Designing a minibinder against Terminal repeat-encoded protein

An exposed strand edge poses two chemical problems: its backbone needs hydrogen-bond partners, and the greasy and polar side chains around it need suitable neighbours. The target here, Terminal repeat-encoded protein, presents such an edge to a 91-residue minibinder.

Target sequence: MRMTEHVRYTMDCFMQLGVTFEVSPEAIIVTATDEDVYSIQFRDGIAEVAYRYYGKLKRLGVLQHVSTYTIEETPKMCEEIKEHIQ

Starting binder: GKPKWRVIAEMITPISKNLEVEFILQESENGKERLVIIIRSRGGQKPARKLHEKLKKLPEKNPEETAKFIVKALKNGDRKALEKLLEEVQQ

Modelled complex:
Amino acid sequence: MRMTEHVRYTMDCFMQLGVTFEVSPEAIIVTATDEDVYSIQFRDGIAEVAYRYYGKLKRLGVLQHVSTYTIEETPKMCEEIKEHIQ
Amino acid sequence: GKPKWRVIAEMITPISKNLEVEFILQESENGKERLVIIIRSRGGQKPARKLHEKLKKLPEKNPEETAKFIVKALKNGDRKALEKLLEEVQQ
Repeated sequence: MRMTEHVRYTMDCFMQLGVTFEVSPEAIIVTATDEDVYSIQFRDGIAEVAYRYYGKLKRLGVLQHVSTYTIEETPKMCEEIKEHIQ
Repeated sequence: GKPKWRVIAEMITPISKNLEVEFILQESENGKERLVIIIRSRGGQKPARKLHEKLKKLPEKNPEETAKFIVKALKNGDRKALEKLLEEVQQ
């Protein structure tokens, strides 16, 4: 994952909000619980946030939601993630 | 992990301008089938999050029956069946 302005801004927003995150080669990872994580990938000025849930839908397979944000929406994205994991 | 899953059926069902549900049927090399449901939103995740929680609570009778219903609808291209399901979930 390139350290673009969008990625750096996101990391700064998480640090200001006190949200712990990890950086992998493909994404910024925010752990919500043992079973749930946020994965944030960046492409062409868009942050794509994926949240996956396996547990209660085992026979249905995978349930997830994916939301996209522009660089200008980065504080909103980070605040929404913080609100969800607390 | 790197499971080898192929998409064999897919349907996107719009809910609103910024919210849609994608139903995907995948098949493994061993012939196992898996359903992937993706709720997609733009510019905010609260509507997607609310629908996500409702989908987690699908009819209590049998999750397997619900999965079979969705799989059949996908294989037959039955968009109205999936639209009705989503309407019922959101009630």

At the start, the binder's third strand and the following loop pair with the target from Val62 to Thr68, while its first helix lies against target residues including Tyr51, Leu63 and His65. All structures and binding outcomes here are computed, and none is measured. Each design makes substitutions in the best binder so far, called the template, and is compared with it.

Can you tell whether I39V, H52F and P59L together damage the interface? No, they are predicted to benefit binding, and this design becomes the template. On the binder's pairing strand, Val39 keeps isoleucine's backbone hydrogen bonds to target Gln64 and Val66. In the first helix, Phe52 retains histidine's contacts and adds target Tyr53, while Leu59 reaches target Leu57 and Leu63, where proline had no steady partner. Better hydrophobic coverage plausibly outweighs a lost backbone bond at binder Gly43, though no substitution can take the credit alone.

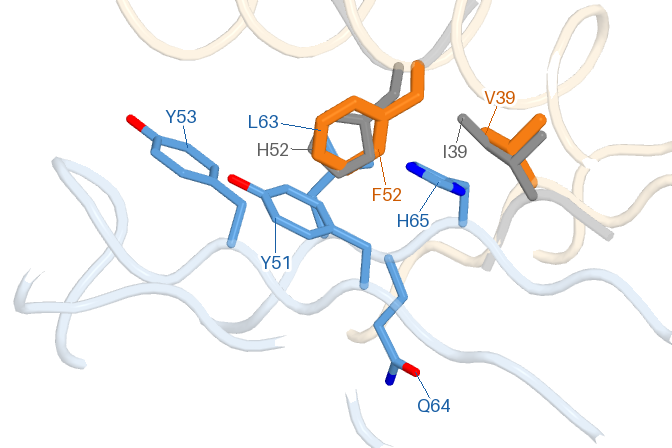
H52F and I39V near target Tyr51, Tyr53, Leu63, Gln64 and His65, with old side chains gray, new ones orange and target residues blue. The close-ups each come from a single predicted structure, whose polar contacts are dashed; only those that persist from model to model count as bonds in the text.

Are S41D, L55E and E60K likely to strengthen binding? No, they are predicted to weaken it greatly. In the template, binder Ser41 and Glu60 hydrogen-bond to target Ser67 and Tyr53 respectively, and binder Leu55 rests against target Leu63. The variant cannot be placed reliably, so its contacts are unknown. Adding or reversing charge at these interface positions may be the trouble.

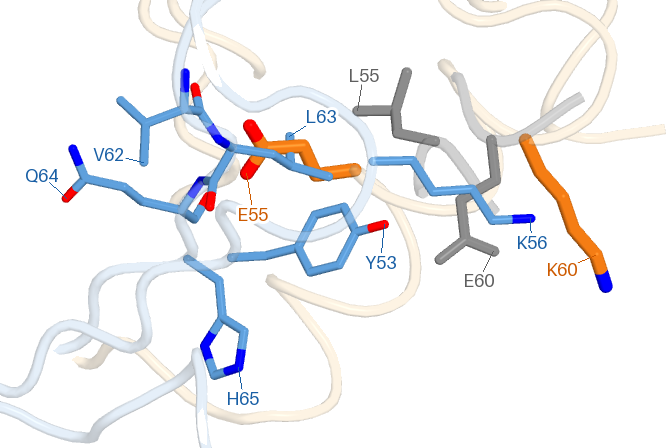
L55E and E60K laid onto the template's pose, near target Tyr53, Lys56 and Leu63.

Where does a design with L59F, E64K and F69L land relative to the template? On par in predicted binding, so the template stays. Binder Phe59 keeps target Leu57 but loses Leu63. In the second helix, Lys64 only grazes target Leu60, where glutamate had packed, and position 69 has no steady contact either way. These losses appear tolerable together.

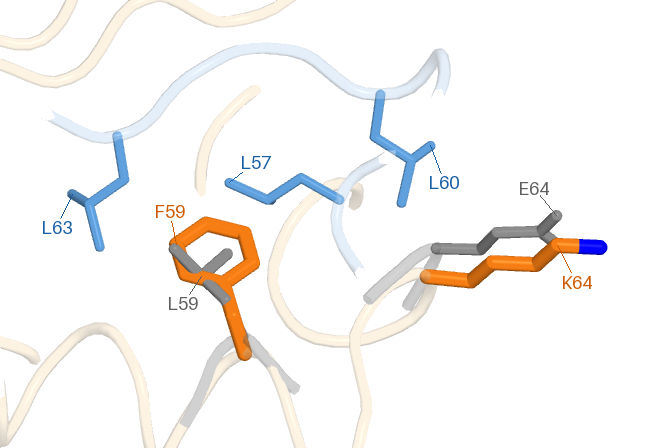
L59F and E64K near target Leu57, Leu60 and Leu63.

Is there any binding penalty from Q90M? None is predicted, and no bonus either, so it is dropped. Neither glutamine nor methionine at this spot in the binder's third helix steadily touches the target.

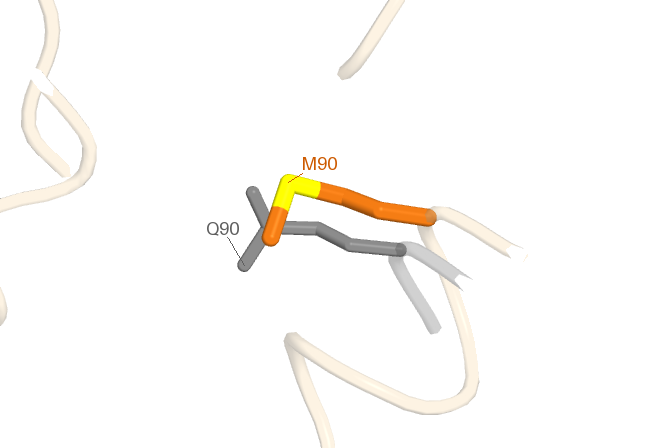
Q90M, with no target residue close enough to draw.

Does any binding benefit come from K17E, E20K and N62Y? Yes, a predicted benefit, and all three enter the template. Binder positions 17 and 62 lie in loops and position 20 in the second strand. None has a lasting target contact before or after, so the contacts do not explain the gain.

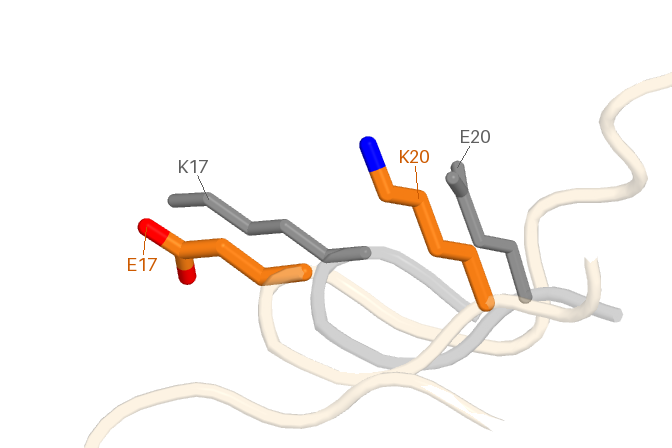
K17E and E20K, with no target residue near enough to show.

Would P3V harm the interface? No, predicted binding holds, and the template is unchanged. Valine frees the backbone from proline's ring, but neither residue engages the target from this loop near the start of the binder.

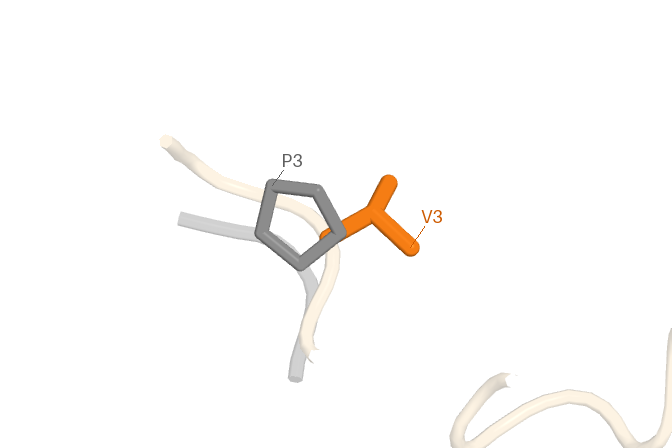
P3V, with no target residue in drawing range.

Should L35F, I38M and Q45A tighten binding? No, the prediction is weaker binding. On the binder strand, Phe35 keeps its backbone bonds and adds packing against target Leu57, Leu60 and Gly61, while Met38 touches the same residues as isoleucine. In the first helix, Ala45 gives up glutamine's side-chain hydrogen bonds to target Tyr38 and Tyr69, along with its packing. That loss is a plausible cause, though it is not tested alone.

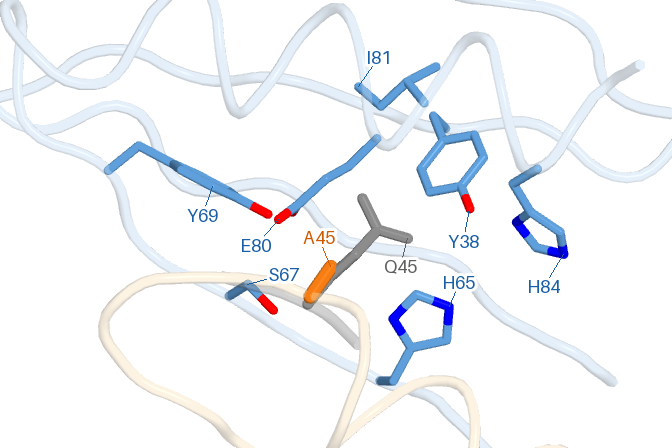
Q45A near target Tyr38, His65, Tyr69 and Glu80.

Where do T13I, K32N and Q90M leave the design? About level with the template in modelled binding, and they are not kept. They sit in the binder's first strand, third strand and third helix, where neither old nor new side chains hold a target contact.

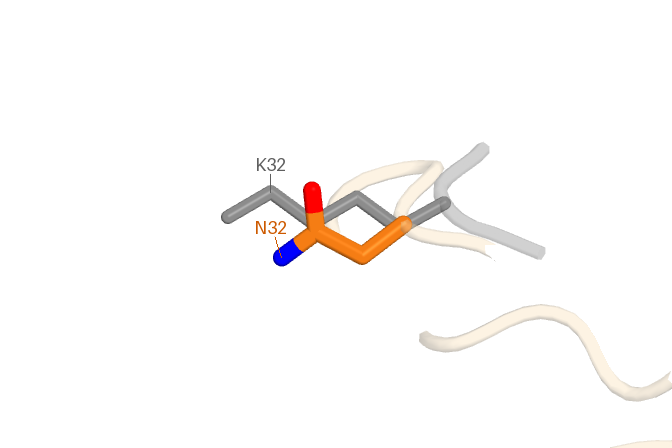
K32N, with no target residue close enough to appear.

Does E22D carry a binding penalty? No, it brings a predicted bonus and joins the template. The acidic side chain in the binder's second strand becomes one carbon shorter, with no steady target contact at either length. Elsewhere, binder Lys56 gains packing against target Leu63, and binder Glu60 loses its packing against target Tyr53. These shifts do not clearly explain the improvement.

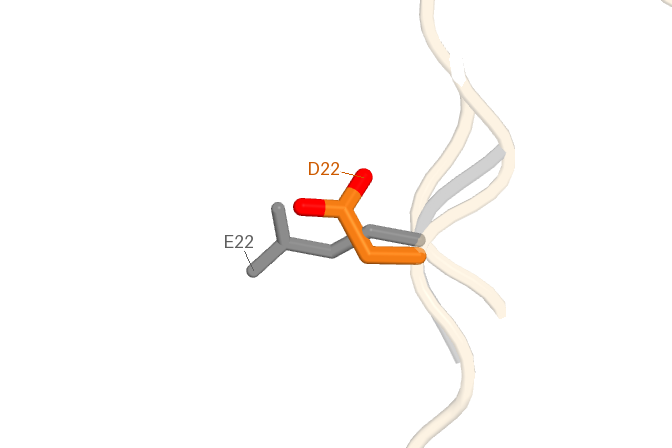
E22D, with no target residue near enough to draw.

Is there any benefit from R34Y? None; it is a predicted liability. Arginine on the binder's third strand only brushes target Leu60, Gly61 and Val62, whereas tyrosine packs against these and Arg59. Binder Lys56 loses target Leu63, but other contacts form, so the cause is unclear. More contact need not mean a better design.

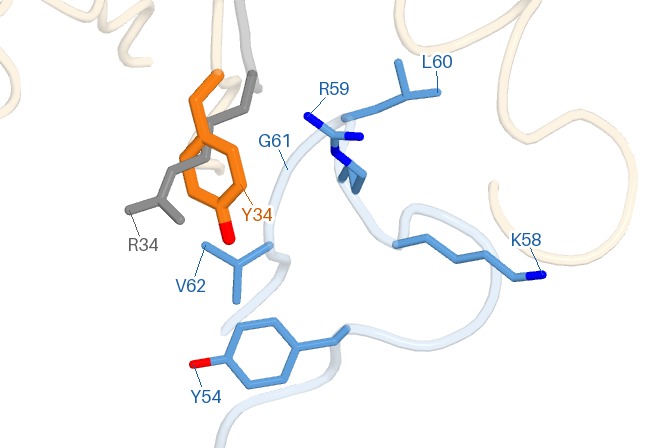
R34Y beside target Arg59, Leu60, Gly61 and Val62.

Can you say whether G43K damages the interface? Yes, predicted binding suffers badly. In the loop after the pairing strand, binder Gly43 uses its backbone to hydrogen-bond with target Thr68 and Lys76. Lysine keeps neither bond, and binder Ser41 also loses its bonds to target Ser67 and Thr68. Glycine can adopt backbone angles that other residues resist, and this turn may need them.

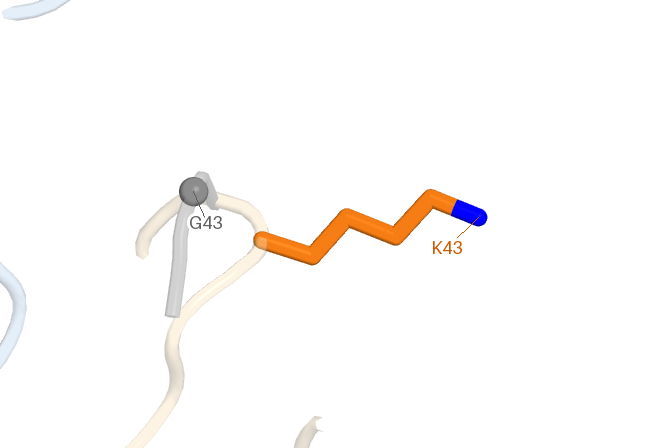
G43K, with the old binder laid onto the new pose and no target residue close enough to draw.

Is R40V likely to strengthen binding? No, the modelled binding is far weaker. Both arginine and valine on the binder's pairing strand merely skim target Val66, and binder Gln45, Ala48 and Arg49 even gain packing against target His65. The contacts leave this large drop unexplained.

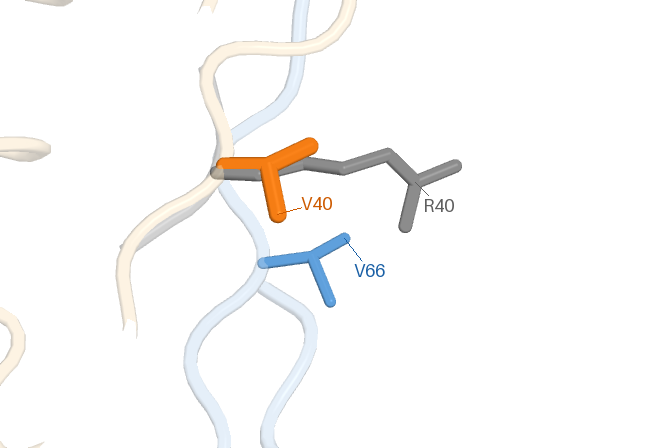
R40V beside target Val66.

Where does the I38R design fall relative to the template? Below it in predicted binding. Arginine lies against target Gln64 and Val66 just as isoleucine does, while binder Lys56 loses target Leu63. A branched hydrophobic residue may suit this strand, and the valine opposite, better than a long charged one.

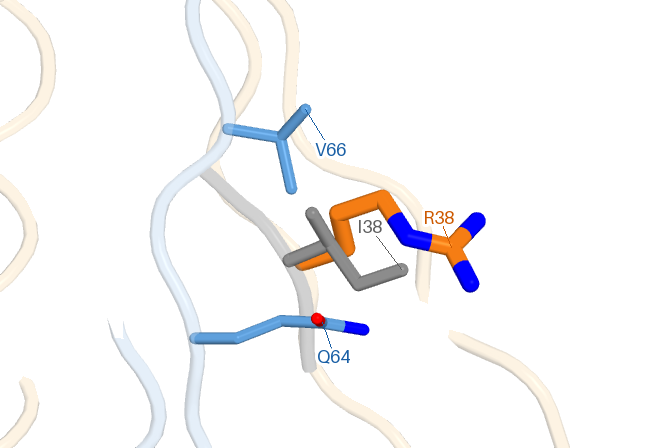
I38R beside target Gln64 and Val66.

Do K56H, E60R and P63I cost anything in binding? Yes, a large predicted penalty. Binder His56 keeps lysine's partners, but Arg60 loses glutamate's hydrogen bond to target Tyr53. In the second helix, Ile63 trades proline's faint touch on target Leu60 for packing against target Leu57, which binder Leu59 no longer reaches. Either the lost bond or the rearranged packing could be responsible.

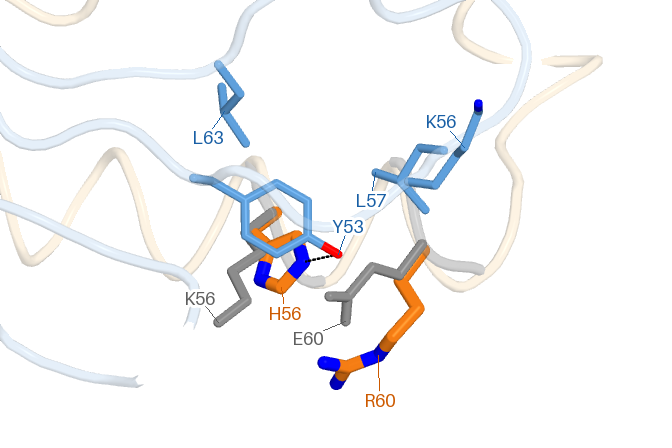
K56H and E60R near target Tyr53, Lys56, Leu57 and Leu63.

Does binding gain anything from L55V? No, it is expected to weaken. Valine in the binder's first helix actually packs against target Leu63, which leucine only grazes in this template, so lost contact is no explanation. Valine's lower preference for helices is one possibility.

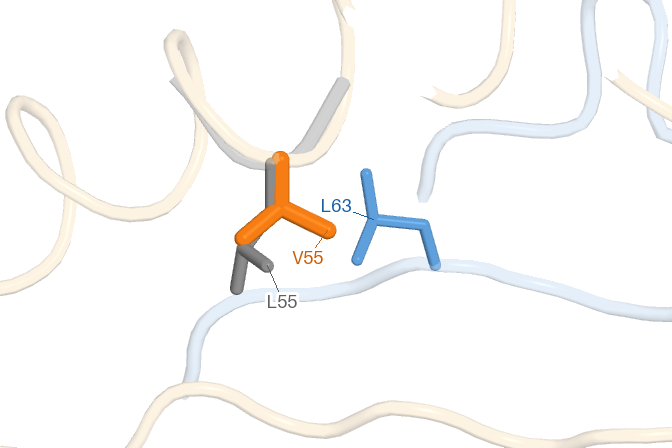
L55V beside target Leu63.

Would R42N hurt the interface? Yes, computed binding falls sharply. At the end of the pairing strand, binder Arg42 forms a salt bridge with target Glu73. The shorter, neutral asparagine loses it and makes only glancing contact with target Thr68. Binder Ser41 and Gly43 also lose their backbone bonds to that threonine, suggesting that the charge pair holds this end in place.

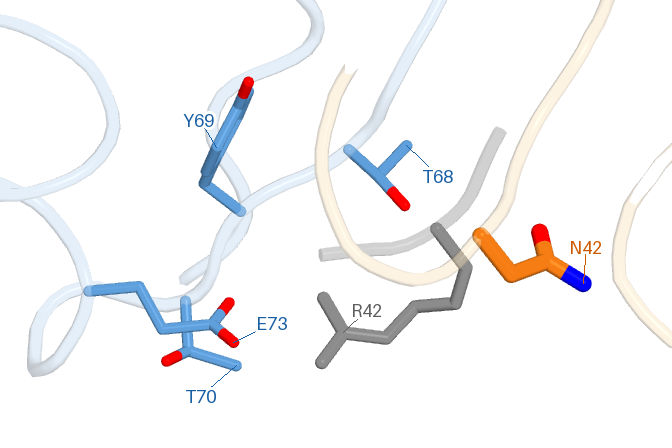
R42N near target Thr68, Tyr69, Thr70 and Glu73.

Are I38L, S41H and F52S likely to improve binding? No, they are predicted to make it much weaker. Binder Leu38 loses target Val66, and His41 loses serine's bonds to target Ser67 and Thr68. Binder Ser52 gains a hydrogen bond to target Tyr53 but gives up the ring's contacts with target Tyr51, Leu63 and Gln64. Both strand and helix lose contacts, so the blame cannot be assigned to one substitution.

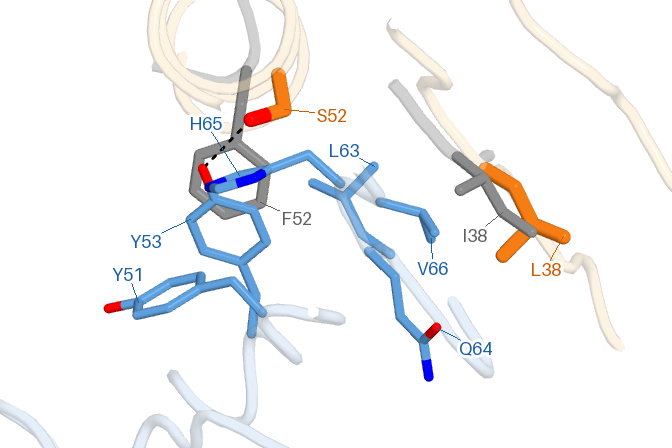
F52S and I38L near target Tyr51, Tyr53, Leu63, Gln64, His65 and Val66.

The best design overall carries K17E, E20K, E22D, I39V, H52F, P59L and N62Y. It is predicted to bind far better than the starting binder, and its interface is modelled with confidence.

Final binder: GKPKWRVIAEMITPISENLKVDFILQESENGKERLVIIVRSRGGQKPARKLFEKLKKLLEKYPEETAKFIVKALKNGDRKALEKLLEEVQQ

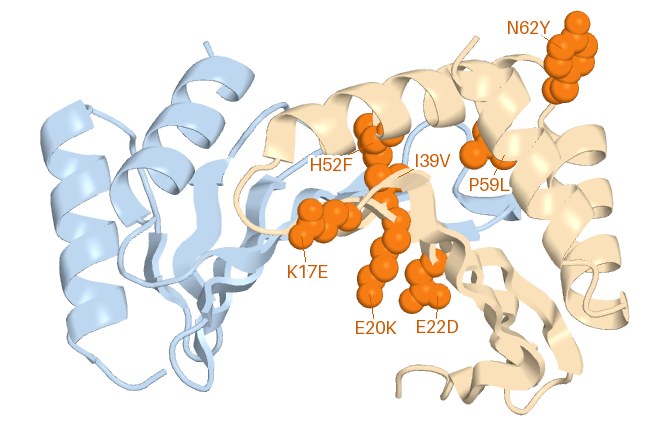
The final complex, with the target pale blue, the binder pale orange and side chains that differ from the start as orange spheres.

What, then, does this target want? The predictions favor a binder strand and loop, from Leu35 to Gly43, whose backbone pairs with the target from Leu60 to Thr68. Along it they favor hydrophobic Ile38 against target Val66, small polar Ser41 for target Ser67, positive Arg42 for target Glu73, and glycine at the turn. Binder Arg34, Arg40 and Asp22 are also preferred, for reasons the contacts do not reveal.

On the binder's first helix, the favored pattern begins with polar residues: Gln45 hydrogen-bonds to target Tyr38, and Lys46 and Arg49 pair with target Glu83. Further along, aromatic Phe52 and hydrophobic Leu59 cover the target's Tyr51, Tyr53, Leu57 and Leu63 patch, with binder Leu55 alongside and binder Glu60 accepting a hydrogen bond from target Tyr53. The predictions argue against a bulky residue at binder position 43, loss of arginine at 40 or 42, tyrosine at 34, arginine at 38 and valine at 55. Less certainly, because these substitutions come in groups, they also discourage shrinking residue 45 or 52, replacing Ser41, or putting a positive charge at 60.